Q: The target is an FMN-binding protein from Bacteroidota, with this sequence: MKIRAMSKGNRKGYCVAIFLGLFMASFTMPQQSSKLQEKIDNAIVTTYGVEDFSLEPIIIPEEMNQATKAEFSGEHFYEIVNSNGVLGYAYVGTAASMKKEFEYILMFNTDLSIKKSKVLIYRENYGRQIGSQRWLKQFIGLTPNDELTYGKNIDAIAGATISASSMTRATDEILQSIKTLKEQNIIPLK

The starting minibinder is: DEELRRRFQRAMRRIRRMPKSERSRAKVRHTRAALRETRRNGGDPAEFARFADEQEELFADDMN

Backbone model:
């Protein structure tokens, strides 16, 4: 009963819907999706230098998704296209910060090298510096054949160990998964 | 050009004063318009996109 009362208010419904989204797992609030989509749009516009594009989900069979370390079912991995053809690819995901989660985007060239990484939504003060390109730029140019280890081939960043290691692990698992999918001819070869 | 960059910077400063919920849409709108103007003027959209991206580095609160 209390959950239903919390979902009645439209303004508080947005805040309550964050809880309900966690509680119901599959429910996506339109306002939260709209904000995330706007941040995705800006990331792609500024990274690829394009006015217009569409995201075409790359849907893989569940059997193949079970073989990947990162999640590839549903709305995570996309082909980026416009009137000129394929611009590249994007992966949109979540990773853990100290007490919460953050959303990020990995954007790829058509050869599946990383073109740019961005943090889209970050929900606490601790570790926010991982959103800086000073740290994120070290992912640029990495490929599915690379393996990443925080504090070894990815430089540490002061005061952000949990978030930075989470971002590094997420990136590594995505690159490993893309390698698997490419080897199985599930995604377009360059 | 230099004038387009200054207009874009002023727009970004105005956007920082907007309610947080409106900023992302406004940024996308202004960035798209500036890229369109760059292309019409014979400029390089990729170069302007890099400039626009650098302006975002100045706003830590944009990740909220």
């Amino acid at each position: 009963m209390k959950i239903r009362a919390m979902s009645k208010g439209n303004r508080k419904g947005y805040c309550v819907a964050i809880f309900l989204g966690l509680f119901m797992a599959s429910f996506t609030m339109p306002q939260q999706s709209s904000k995330l989509q706007e941040k995705i749009d800006n990331a792609i516009v500024t990274t690829y230098g394009v006015e217009d594009f569409s995201l075409e989900p790359i849907i893989i069979p569940e059997e193949m998704n079970q073989a990947t370390k990162a999640e590839f079912s549903g709305e995570h991995f996309y082909e980026i296209v416009n009137s000129n053809g394929v611009l590249g690819y994007a992966y949109v995901g979540t990773a853990a910060s100290m007490k919460k989660e953050f959303e990020y985007i990995l954007m790829f060239n058509t050869d599946l090298s990383i073109k740019k990484s961005k943090v889209l939504i970050y929900r606490e003060n601790y570790g926010r510096q991982i959103g800086s390109q000073r740290w994120l730029k070290q992912f640029i140019g990495l490929t599915p054949n690379d393996e990443l280890t925080y504090g070894k081939n990815i430089d540490a960043i002061a005061g952000a160990t949990i978030s930075a290691s989470s971002m590094t692990r997420a990136t590594d698992e995505i690159l490993q998964s893309i390698k698997t999918l490419k080897e199985q001819n599930i995604i377009p070869l360059k | 050009d230099e004038e387009l960059r200054r207009r874009f910077q002023r727009a970004m400063r105005r956007i920082r004063r907007m309610p947080k919920s409106e900023r992302s849409r406004a940024k996308v709108r202004h960035t798209r318009a500036a890229l369109r103007e760059t292309r019409r003027n014979g400029g390089d959209p990729a170069e302007f996109a890099r400039f626009a991206d650098e302006q975002e580095e100045l706003f830590a609160d944009d990740m909220n």

A: Every structure and every effect on binding discussed here is a computed prediction rather than a measurement.

Q: Does M63F make the binder stick better to the target?

A: No, predicted binding stays roughly where it was. Met63, in the binder's tail loop, rests against target Val119, Arg128 and Gly131. Phe63 keeps those contacts but trades a backbone hydrogen bond with target Tyr122 for packing against it. The starting design remains the parent, the best so far, on which the next edit is made.

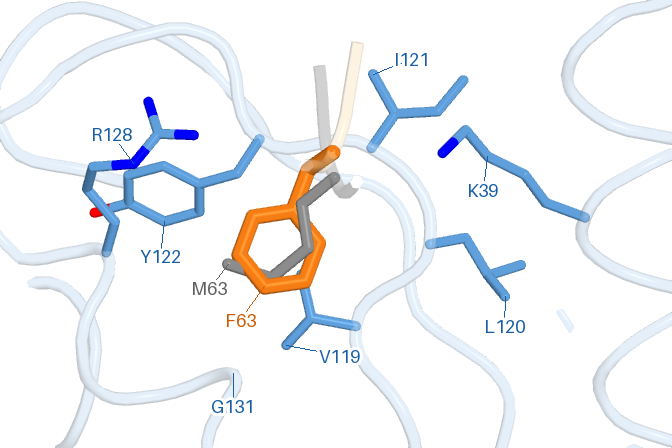
M63F beside target Val119, Tyr122 and Arg128, with the old side chain gray, the new one orange and target residues blue. Here and below, any dashes link polar atoms that lie close in one sampled model; the text counts only contacts that most of the models share.

Q: Is V28E+R39T favourable or unfavourable for binding?

A: Strongly unfavourable in the prediction, so both edits are dropped. In the parent's second helix, Val28 touches target Asp41 and Asn42, and Arg39 forms a salt bridge with target Glu51. The variant cannot be placed reliably. An acid beside Asp41 and the loss of a positive partner for Glu51 could each contribute.

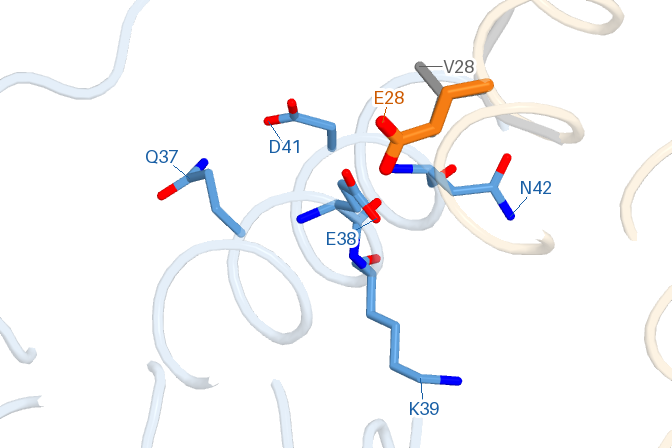
V28E near target Glu38, Asp41 and Asn42, with the variant laid onto the parent's pose.

Q: Would R25N+E57Q bind better or worse than the parent?

A: Worse, as modelled, and the parent stays. Binder Arg25, in the second helix, pairs with target Glu38, while Glu57, in the third, hydrogen-bonds to the backbone of target Gln133. Removing their charges may weaken both links, but the variant's pose is too uncertain to tell.

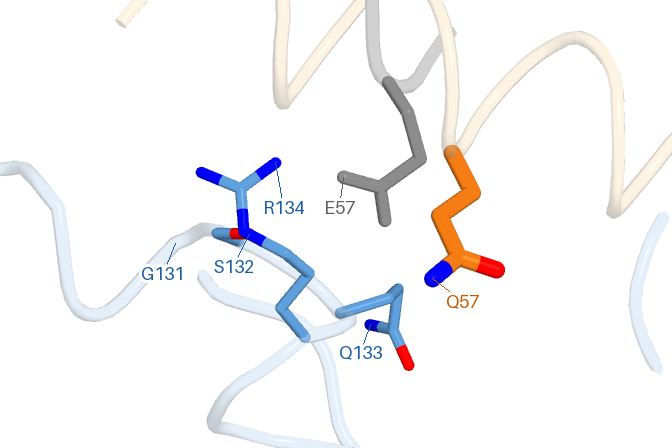
E57Q near target Ser132, Gln133 and Arg134.

Q: Does V28L push affinity up or down?

A: Up, by a large predicted margin. Like valine, binder Leu28 lies against target Asp41 and Asn42, but it also reaches Val45. The backbones of binder Ser24 and Leu28 gain hydrogen bonds to Asn42, while binder Glu56 loses its own. The longer nonpolar side chain probably fills the space against the target helix better, and leucine also suits a helix better than valine does. This variant becomes the parent.

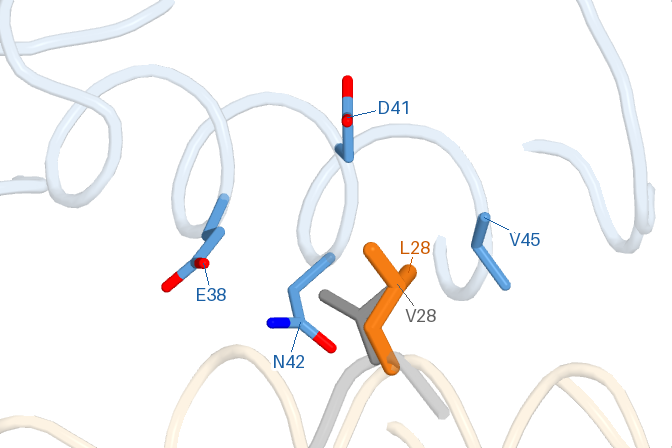
V28L beside target Asp41, Asn42 and Val45.

Q: Does A49R+D53S improve binding?

A: No, it makes predicted binding much worse, and is set aside. Both positions sit in the binder's third helix, against target Thr46. Arg49 extends over target Thr47, Tyr48 and Gly49, but brings its positive charge close to Lys115. Binder Asp53 forms salt bridges with target Lys116 and Lys118, whereas Ser53 only hydrogen-bonds to Lys116. A poorer charge match with these lysines may outweigh the added contact.

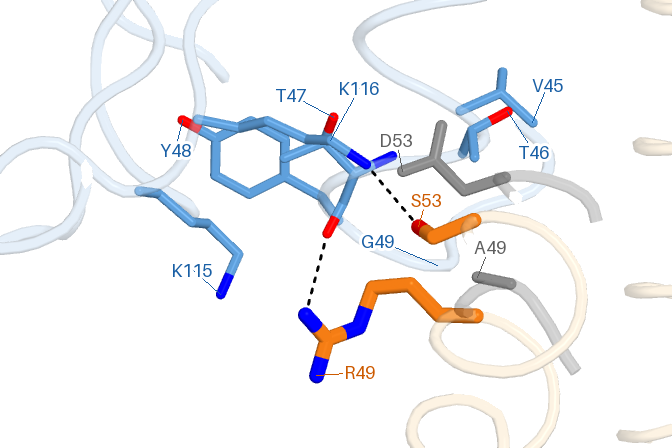
A49R+D53S near target Thr46, Thr47, Lys115 and Lys116.

Q: Is A49N favourable or unfavourable?

A: Very unfavourable, by the prediction, so binder Ala49 stays. Its methyl group nestles against target Thr46, and with asparagine there, no dependable pose emerges. A larger, polar side chain may be hard to accommodate so close to the target helix.

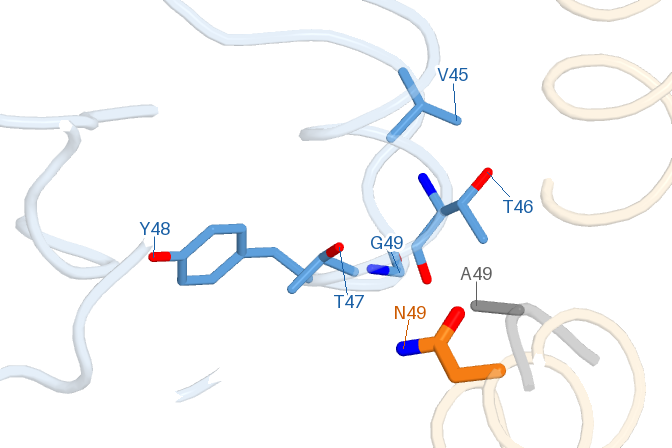
A49N near target Val45, Thr46 and Gly49.

Q: Would D53N+E56K bind better or worse than the parent?

A: Far worse, as computed, and neither edit is kept. Binder Asn53 still hydrogen-bonds to target Thr46, but a hydrogen bond to Lys118 is all that replaces the aspartate's salt bridges. One turn along, binder Glu56 only grazes Lys118, whereas Lys56 meets target Asn42 and Thr46. The pose shifts, and the binder's tail loses hydrogen bonds. Making this face more positive probably suits the target's lysines poorly.

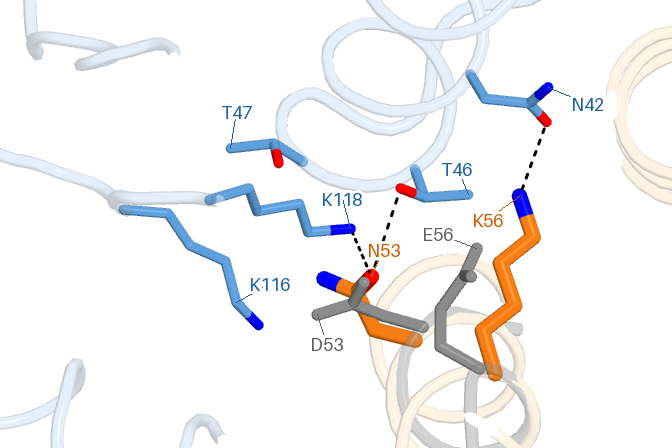
D53N+E56K near target Asn42, Thr46, Lys116 and Lys118.

Q: Does E56Q+M63L move affinity up or down?

A: Up, in the prediction. Binder Gln56 exchanges glutamate's marginal contact with target Lys118 for a hydrogen bond to Asn42, a natural pairing of amides. Binder Leu63 touches less of the target than methionine but retains Val119 and the backbone bond with Tyr122. Nearby, binder Asp61 gains a salt bridge with target Arg128. Either edit could account for the gain, and both join V28L in the new parent.

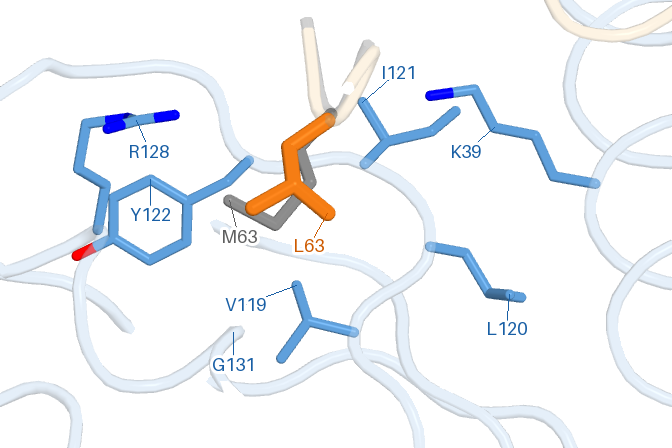
M63L beside target Val119, Tyr122 and Arg128.

Q: Does L28E+D62K make the binder hold on more tightly?

A: No, modelled binding is far worse, with no trustworthy pose, and the parent stands. Glu28 would put an acid where binder Leu28 meets target Asp41 and Val45. In the tail, Lys62 would reverse the charge that lets binder Asp62 pair with target Lys39. Repulsion is plausible at both sites.

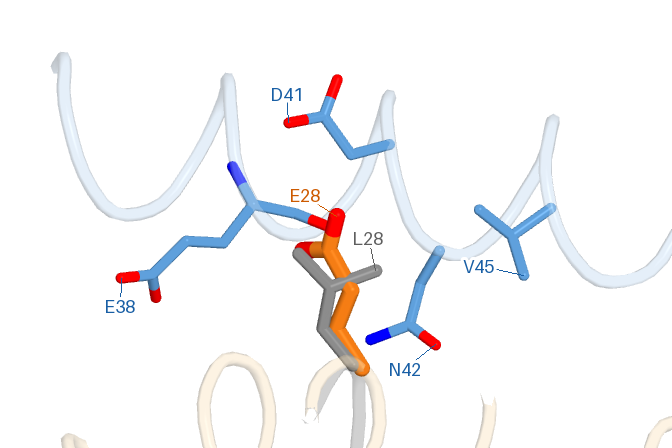
L28E near target Asp41, Asn42 and Val45, with the variant laid onto the parent's pose.

Q: Is R39E favourable or unfavourable?

A: It is predicted to be highly unfavourable, and is not kept. Binder Arg39 forms a salt bridge with target Glu51 and a hydrogen bond to the backbone of Gly49. Glu39 makes no lasting contact, and binder Leu35 loses touch with those same residues. As a lone edit, it suggests that a long, positive side chain helps hold this end of the helix in place.

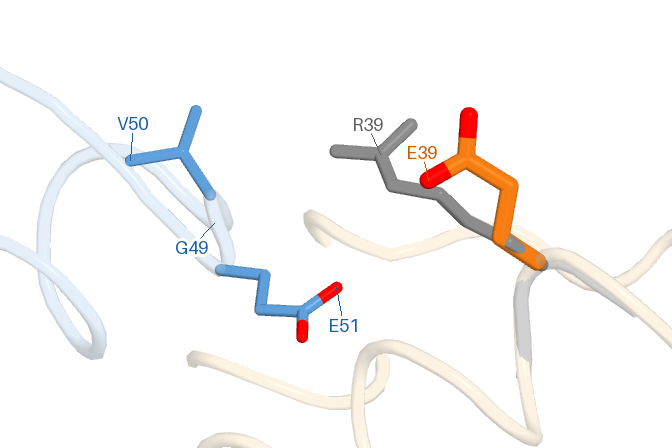
R39E near target Gly49, Val50 and Glu51.

Q: Would E57Y+D62Q bind better or worse than the parent?

A: Much worse, according to the prediction, so both are discarded. Binder Glu57 hydrogen-bonds to target Ser132 and the Gln133 backbone, and binder Asp62 pairs with target Lys39. Neither replacement stays in contact, and the bridge from binder Asp61 to target Arg128 also goes. These acids appear to secure the third helix and tail, though their shares cannot be separated.

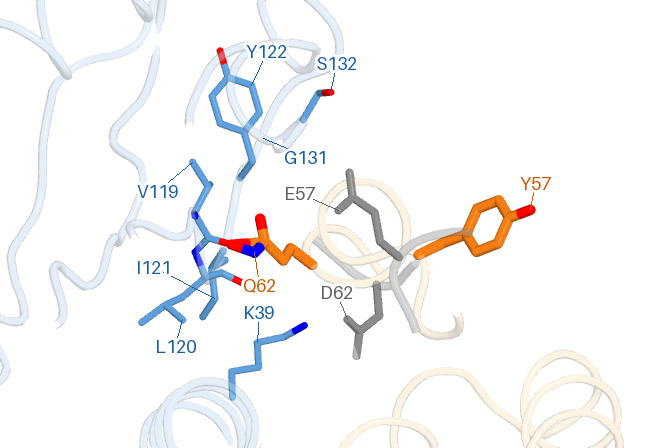
E57Y+D62Q with target Lys39, Tyr122 and Ser132.

Q: Does A49L push affinity up or down?

A: Sharply down, as modelled, so alanine stays. Binder Leu49 keeps target Thr46 and adds Gly49, but binder Asp53 and Arg39 lose their packing against target Thr46 and Glu51, respectively. With asparagine and the arginine-containing variant also faring badly, the likeliest reading is that this position needs a small side chain for the helices to sit close.

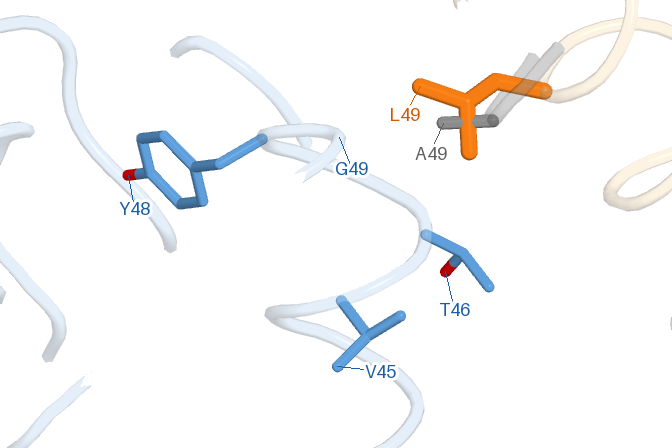
A49L beside target Val45, Thr46 and Gly49.

Q: Does R7E make the binder stick better?

A: No, expected binding is about the same, and the edit is not carried forward. Position 7 lies in the binder's first helix, where neither arginine nor glutamate steadily touches the target. Some contacts rearrange elsewhere, but a charge reversal away from the interface seems to matter little.

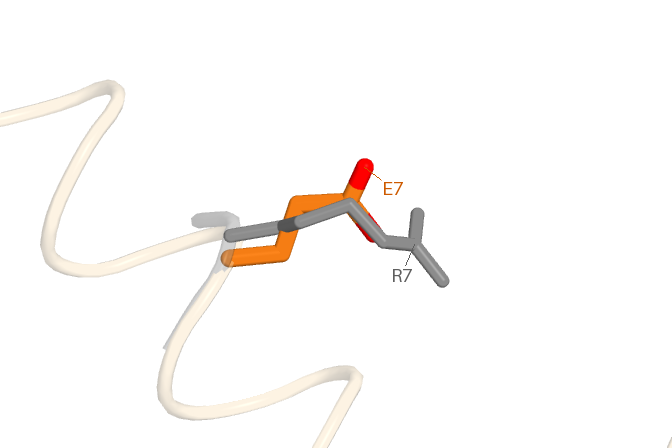
R7E, with no target residue close enough to be drawn.

Q: Is R25E+L35Y favourable or unfavourable?

A: Markedly unfavourable, as computed, so the parent is unchanged. Binder Glu25 only brushes target Glu38, with which arginine forms a salt bridge. Further along the second helix, Tyr35 keeps leucine's contacts with target Gly49 and Glu51 and adds Val45 and Val50, but binder Arg39 loses its bond to Gly49 and binder Ala49 leaves target Thr46. The cause could be the charge reversal, the ring's bulk, or both.

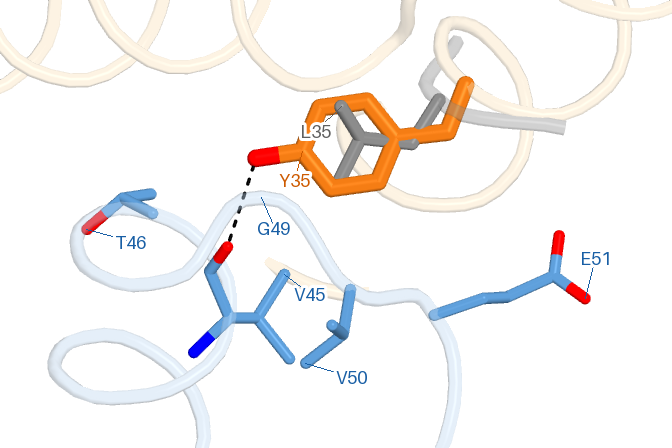
L35Y beside target Val45, Gly49, Val50 and Glu51.

Q: Would L63A bind better or worse than the parent?

A: Worse, in the prediction, so leucine stays. Binder Ala63 loses both the packing against target Val119 and the backbone bond with Tyr122, and its neighbours Asp61 and Asp62 lose links to target Arg128 and Lys39. Since methionine, phenylalanine and leucine all reach Val119, a sizeable nonpolar side chain probably anchors the tail.

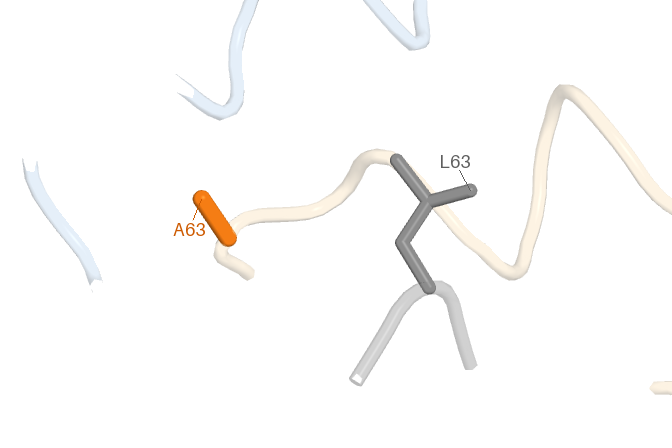
L63A, with the old binder laid onto the new pose and no target residue close enough to be drawn.

Q: Does R32M send affinity up or down?

A: A long way down, as predicted, and it is dropped. Binder Arg32, in the second helix, lies along target Glu51 and hydrogen-bonds to its backbone. Met32 touches Glu51 and Val45 but cannot donate that bond, and binder Leu28 loses its own contact with Val45. Nonpolar contact seems a poor substitute for arginine's charged, hydrogen-bonding tip beside this acidic loop.

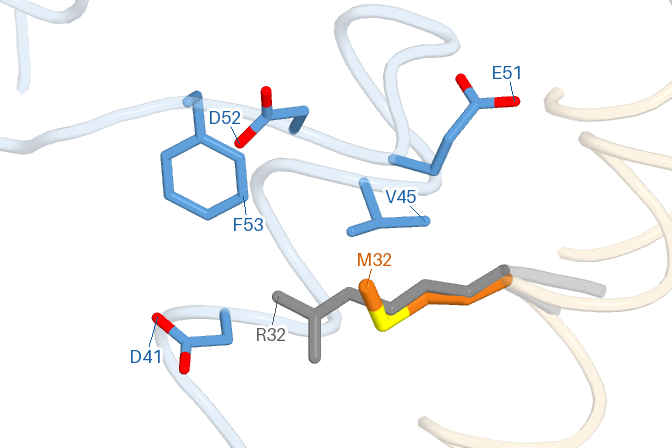
R32M near target Val45, Glu51 and Asp52.

Q: Does S21E improve binding?

A: No, computed binding stays about level, and the parent keeps serine. Neither side chain engages the target from this spot early in the binder's second helix, and the other contacts are unchanged, which fits a neutral result.

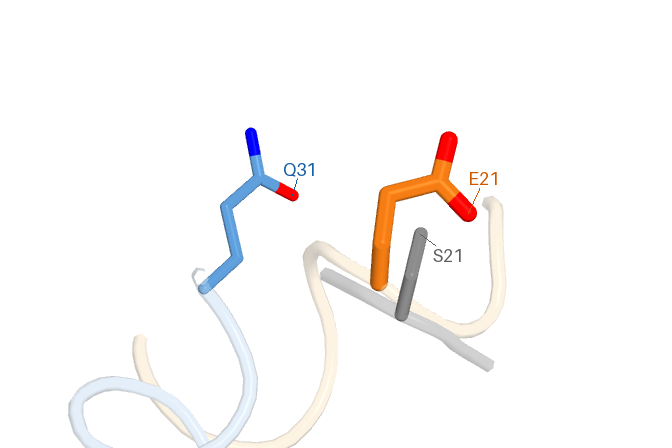
S21E with target Gln31.

Q: Is L28Y+E57K favourable or unfavourable?

A: Strongly unfavourable, as modelled, and neither edit is adopted. The variant has no reliable pose, so any explanation is tentative. Tyrosine may be too bulky for the place binder Leu28 fills by target Asp41, Asn42 and Val45, and lysine cannot accept hydrogen bonds as binder Glu57 can near target Ser132 and Gln133.

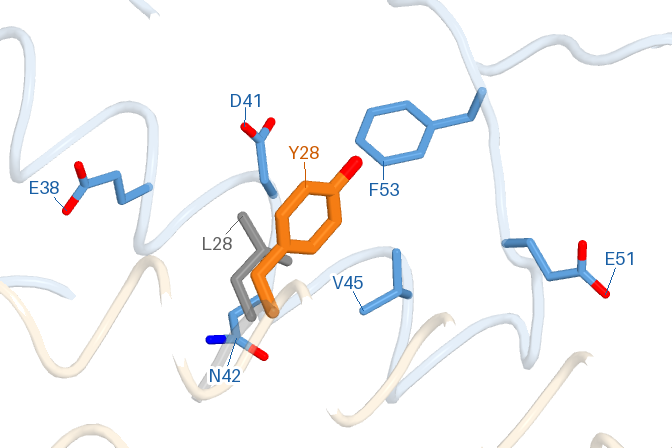
L28Y near target Asp41, Asn42 and Val45.

Q: Which design comes out best overall?

A: The one carrying V28L+E56Q+M63L, which is predicted to bind far better than the start, with a confidently modelled interface. Its sequence is: DEELRRRFQRAMRRIRRMPKSERSRAKLRHTRAALRETRRNGGDPAEFARFADEQQELFADDLN

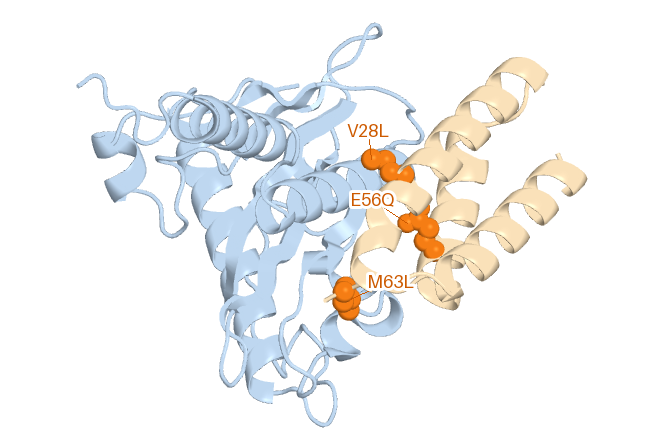
The whole final complex, with the target pale blue, the binder pale orange and the side chains changed by V28L+E56Q+M63L as orange spheres.

Q: What does this target want from a binder?

A: The predictions favour nonpolar side chains of well-matched size among complementary charges. On the binder's second helix, that means leucine at 28 against target Asp41, Asn42 and Val45, and arginines at 32 and 39 for the loop around target Glu51. On the third helix, position 49 does best as alanine against target Thr46. In the tail, position 63 needs enough nonpolar bulk to reach target Val119.

Evidence from paired edits is less direct, but favours binder Arg25 facing target Glu38, Leu35 by the target's Glu51 loop, and Gln56 facing target Asn42. It also favours acids at binder positions 53, 57 and 62, meeting the target's Lys116 and Lys118, its Ser132 and Gln133, and its Lys39, respectively.

The changes to avoid are enlarging binder position 49, shrinking 63 to alanine, giving up Arg32 or Arg39, and probably putting an acid or a large ring at 28 or placing like charges face to face. Touching more of the target does not by itself improve predicted binding.